# Side-chain changes in a nanobody designed against a glutathione S-transferase

Target, a glutathione S-transferase from Methylobacteriaceae: MITVFHAPRTRSLRVLWMLEEMGLPYEVRLVDFPRHRSDAEFMRLNPAGSIPVLRDGDVVISESTAIIEYLVARYGPTSLAPQPSETAYPSYLQYFHFGEASLAGPMTVVAHCWFMGPEDQRENAGVEAARTIFRARLPAIQSRLEEHDYLAGSAFTAADVSVVYALGLGQALRAVETYAPVIQDYLARCRARPGFQRALLK

Starting nanobody (VHH): QVQLVETGGGLVQPGGSLKLSCAASGSIFSRYFMGWYRQAPGKQRELVATMFTDGSTESEDSVKGRFTISRDNAKNTVYLQMNSLKPEDTAVYYCNAIDVRNIFADYWGQGTQVTVSS

The site centred on the target's helical residues from R191 to L201, where F196, L200 and L201 offered hydrophobic surface beside the polar R191, Q197 and R198. Target R9, in a loop, and helical residues around A172 lay alongside. Numbering is sequential along each chain and follows no antibody scheme.

Every structure and outcome here was computed, and none was measured. Each trial made one substitution in the working design, meaning the best nanobody so far, and was judged against it.

## CDR3 near F196 and CDR2 near R198

Trial 1 made I103L in CDR3. The isoleucine packed against target R191, F196 and L200, and its backbone hydrogen-bonded to R9. By the model, the variant was less likely to bind. Leucine kept the hydrogen bond but traded R191 for target G168, which the neighbouring binder residue F104 stopped touching. Moving the side-chain branch outward may have crowded that phenylalanine.

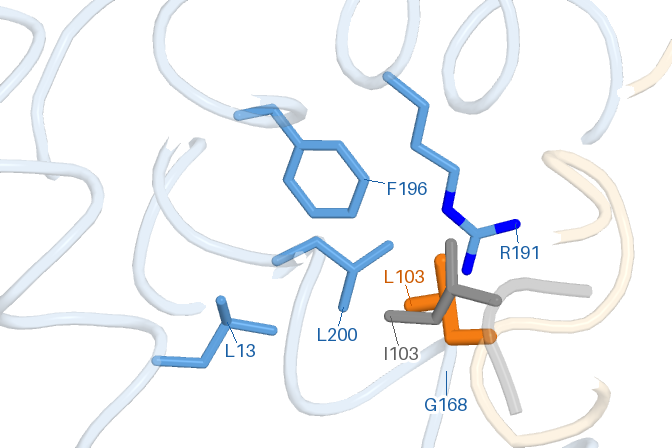
I103L near target G168, R191, F196 and L200, with the old side chain gray, the new one orange and target residues blue. Dashes in these pictures mark polar contacts in a single prediction; the text goes by what most predictions agree on, which may be fewer bonds.

In trial 2, E58S replaced a CDR2 glutamate that lay against target R198 and formed a salt bridge with it. The substitution was predicted to be deleterious. Serine made no lasting contact with the target, probably because it had neither the reach nor the negative charge to engage the arginine.

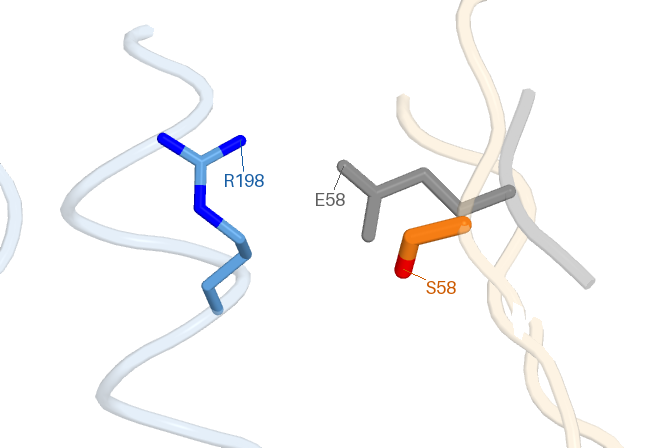
E58S beside target R198.

Trial 3 tried E58P at the same partner of R198. This design was also less likely to bind, according to the model. Proline did not engage the target. It can strain a backbone, but the missing salt bridge was a simpler explanation that covered serine too.

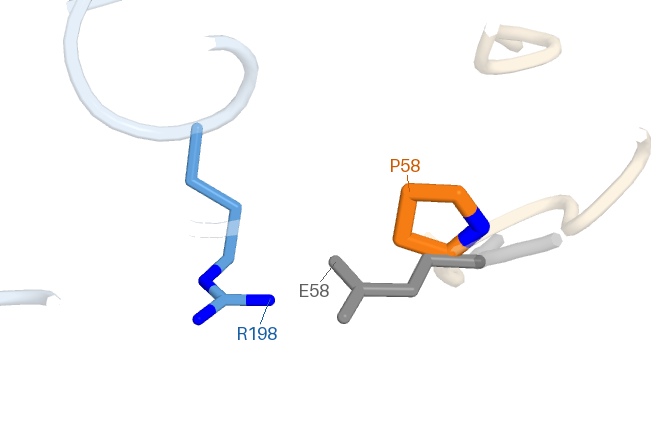
E58P with target R198.

I103F, in trial 4, put an aromatic ring where isoleucine met target R191, F196 and L200. The predicted effect was deleterious. The ring gave up R191 and reached target L13, Y165 and G168, while binder F104 again lost G168. The new packing did not pay off, perhaps because the two adjacent rings competed for space.

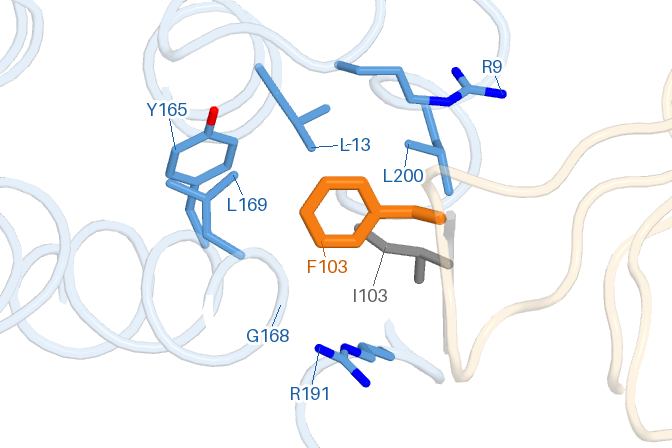
I103F among target R9, L13, Y165, G168, L169, R191 and L200.

Trial 5 made F52N in CDR2, where phenylalanine rested on target Q197 and R198. The model rated the result less likely to bind. Asparagine hydrogen-bonded to Q197, and binder I98 gained contact with target L201. However, position 52 no longer touched R198, and binder T53 lost its hydrogen bonds to Q197. The ring had probably both covered the long polar side chains and helped hold T53 in place.

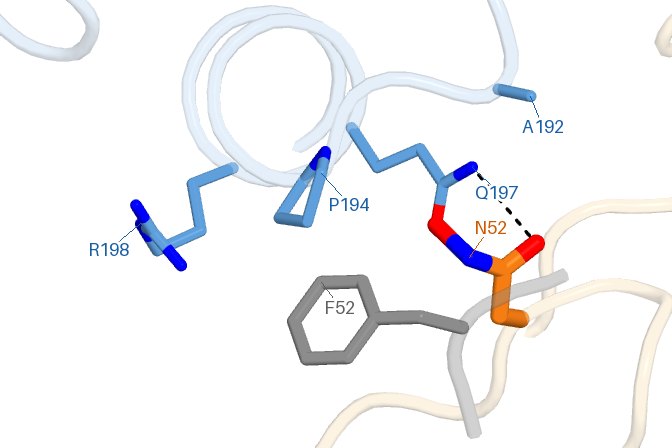
F52N near target A192, P194, Q197 and R198.

## The rim and the surface around L200

Trial 6 tested R101T in CDR3. The arginine hydrogen-bonded to target R191 through its backbone. The substitution was predicted to be neutral, and the working design stayed as it was. Threonine only grazed target Q171 and R191, which suggested that little depended on the long, charged side chain here.

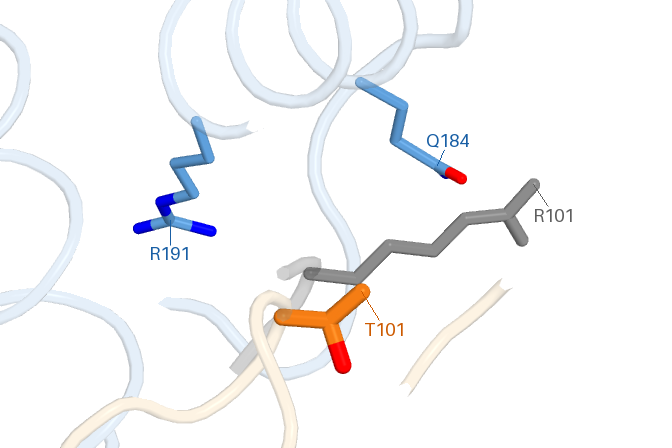
R101T with target Q184 and R191.

In trial 7, D54F replaced a CDR2 aspartate that had no stable contact with the target. By the model, binding was about as likely as before, so the aspartate stayed. Phenylalanine did settle against target P194 and Q197, but a ring at this edge may have remained too exposed to gain much.

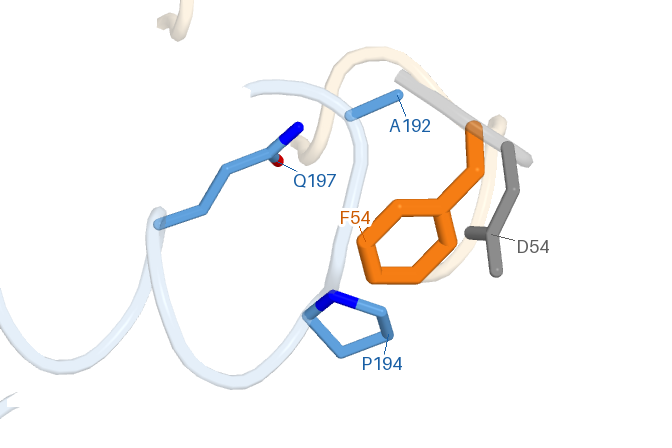
D54F beside target A192, P194 and Q197.

Trial 8 introduced I103K into the isoleucine's contact with target R191, F196 and L200. This was predicted to be strongly deleterious. The complex could not be modelled with confidence, so no new contacts could be read from it. A likely cause was the cost of placing a positive charge against hydrophobic residues and close to target R9 and R191.

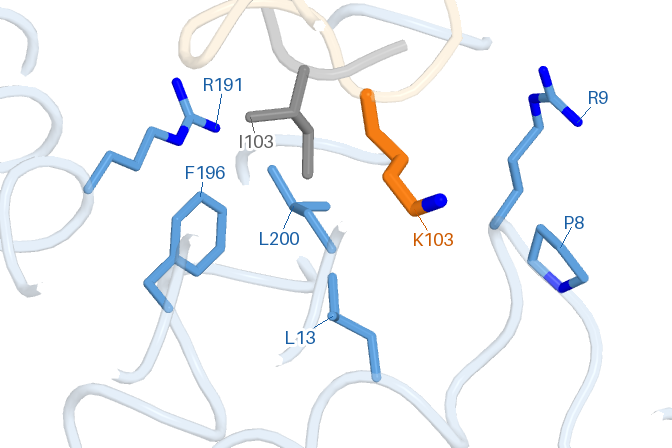
I103K near target P8, R9, L13, R191, F196 and L200.

F33H followed in trial 9, changing the CDR1 phenylalanine that lay across target Q197, L200 and L201. The nanobody became far less likely to bind, by the model, and had no reliable placement on the target. Histidine kept a flat ring, but its polar nitrogens were probably ill suited to burial against leucines.

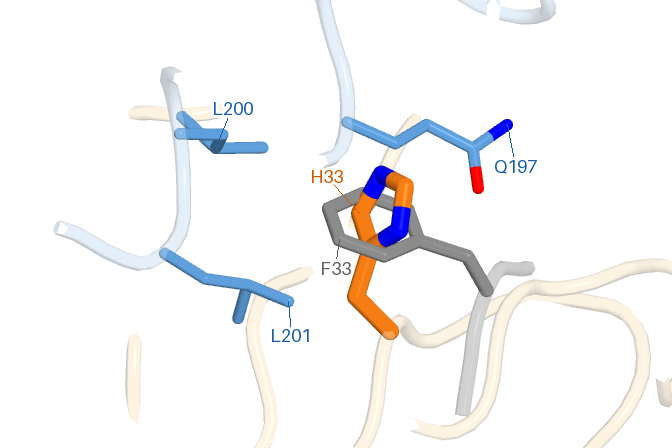
F33H with target Q197, L200 and L201.

Trial 10 made D54E, lengthening the aspartate that sat clear of the target. The prediction was neutral. Glutamate found no steady partner either, consistent with a peripheral position that tolerated quite different side chains. The working design was still the starting sequence.

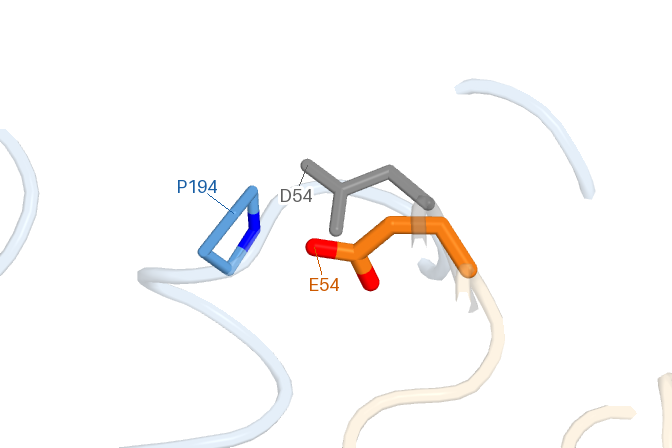
D54E near target P194.

## The A172 side and the R191 to L201 stretch

Trial 11 made F104M in CDR3, where the ring packed against target R9, Y165, G168, L169 and A172. The substitution was predicted to be beneficial and entered the working design. Methionine kept only the contact with A172, so the contacts alone did not explain the gain. One possibility was that a slimmer, flexible side chain let the loop sit more easily.

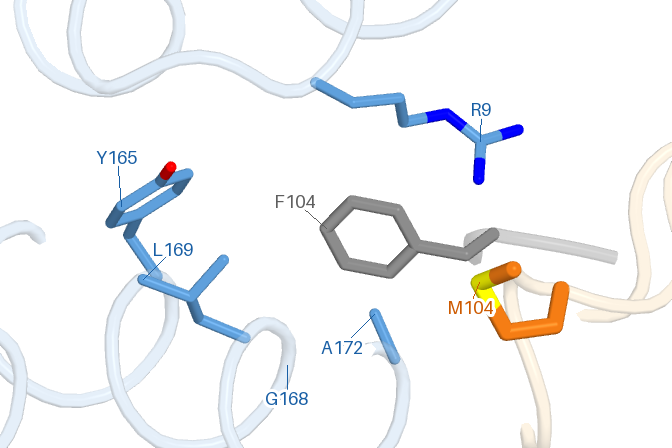
F104M among target R9, Y165, G168, L169 and A172.

In trial 12, E58H replaced the glutamate paired with target R198. The model made this variant less likely to bind than the working design. Histidine, like serine and proline, held no contact with the target. Such different replacements pointed to the lost charge pair as the shared cause.

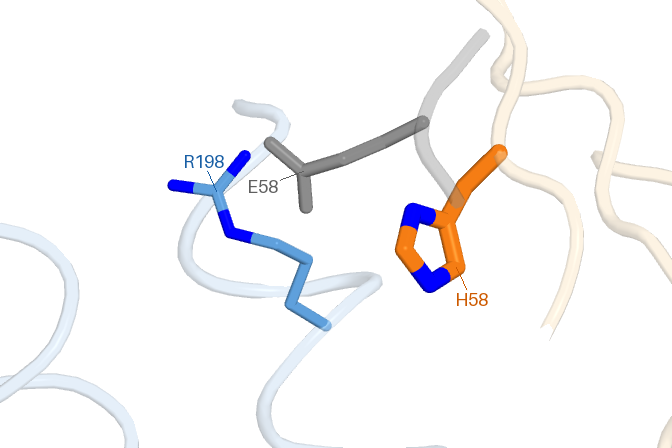
E58H beside target R198.

Trial 13 repeated I103L, now next to M104. The isoleucine still touched target R191, F196 and L200 and made its backbone hydrogen bond to R9. This time the predicted effect was beneficial, and L103 was carried forward. Leucine preserved all those contacts without shifting toward G168. The background differed from trial 1 only at position 104, so methionine may have left room that phenylalanine had not.

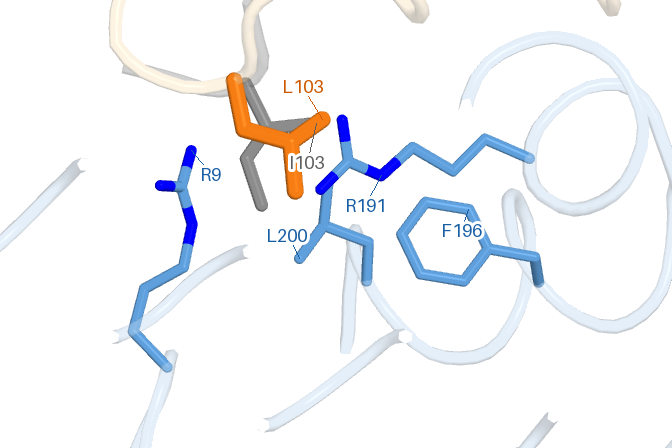
I103L with target R9, R191, F196 and L200.

Trial 14 brought F33L to the ring that covered target Q197, L200 and L201. By the model, the design was more likely to bind, and L33 joined the working design. Leucine touched the same residues. Elsewhere, binder R101 lost a salt bridge to target D185 and packing on A188, both present in the preceding model. The contacts did not account for the improvement, though a smaller, fully nonpolar side chain may have fitted the target's leucines better.

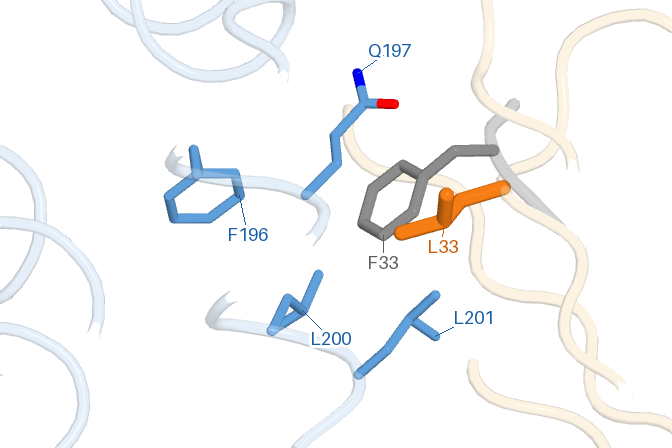
F33L against target F196, Q197, L200 and L201.

L103I, in trial 15, restored isoleucine where leucine now packed on target R191 and F196. The reversal was predicted to be neutral, so L103 remained. Isoleucine touched F196 and L200, and binder M104 gained contact with target R9. With L33 and M104 present, the two isomers seemed to offer equivalent ways of packing.

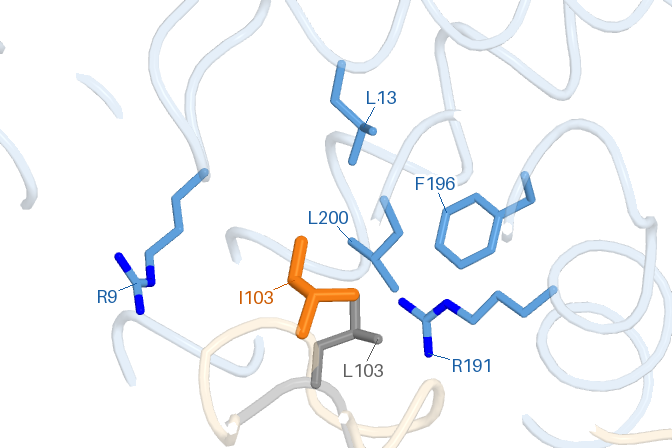
L103I near target R9, L13, R191, F196 and L200.

Trial 16 made L33N, replacing the leucine on target Q197, L200 and L201 with an amide of similar size. The model judged it far less likely to bind. Asparagine still touched Q197 and L201 but lost L200. Together with the histidine result, this suggested that the position needed a nonpolar side chain, whatever its shape.

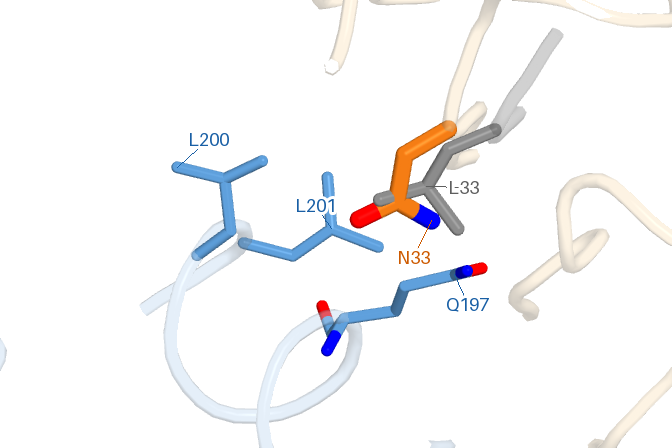
L33N with target Q197, L200 and L201.

## The whole interface

The best design carried F33L, I103L and F104M and was far more likely to bind than the starting nanobody, by the model.

Final nanobody: QVQLVETGGGLVQPGGSLKLSCAASGSIFSRYLMGWYRQAPGKQRELVATMFTDGSTESEDSVKGRFTISRDNAKNTVYLQMNSLKPEDTAVYYCNAIDVRNLMADYWGQGTQVTVSS

Its interface was modelled with confidence and included further contacts from unchanged framework residues. Binder Y37 packed on target L201 and hydrogen-bonded to its backbone, Q44 did the same with target L30, and E60 formed a salt bridge with target K202. No trial tested their contribution.

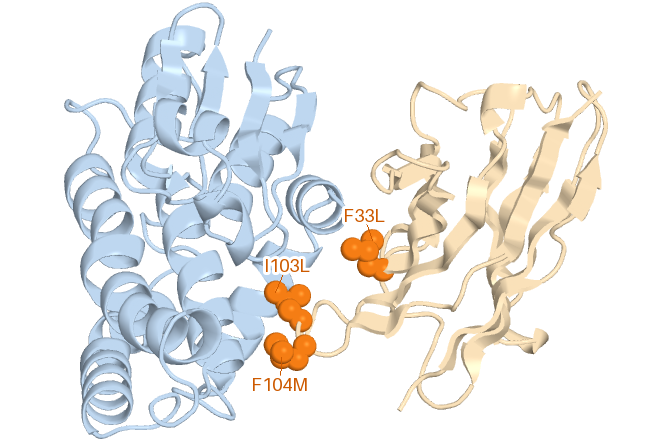
The final complex, with the target pale blue, the binder pale orange and side chains that differ from the start as orange spheres.

The predictions favored nonpolar cover for target F196, L200 and L201, supplied by binder positions 33 and 103 alongside the untested L47, T50 and I98. Leucine did best at 33. At 103, leucine or isoleucine served, with the preference depending on the other residues present. Methionine was preferred to phenylalanine at 104, facing target A172, even though it touched less of the target.

Around target Q197 and R198, the predictions favored keeping F52 beside the hydrogen-bonding T53, and glutamate at 58 for its salt bridge. Positions 54 and 101 were indifferent to the substitutions tried. The changes to avoid were, above all, a polar side chain at 33 or a positive charge at 103, followed by loss of the acid at 58, asparagine at 52, and adjacent aromatic rings at 103 and 104.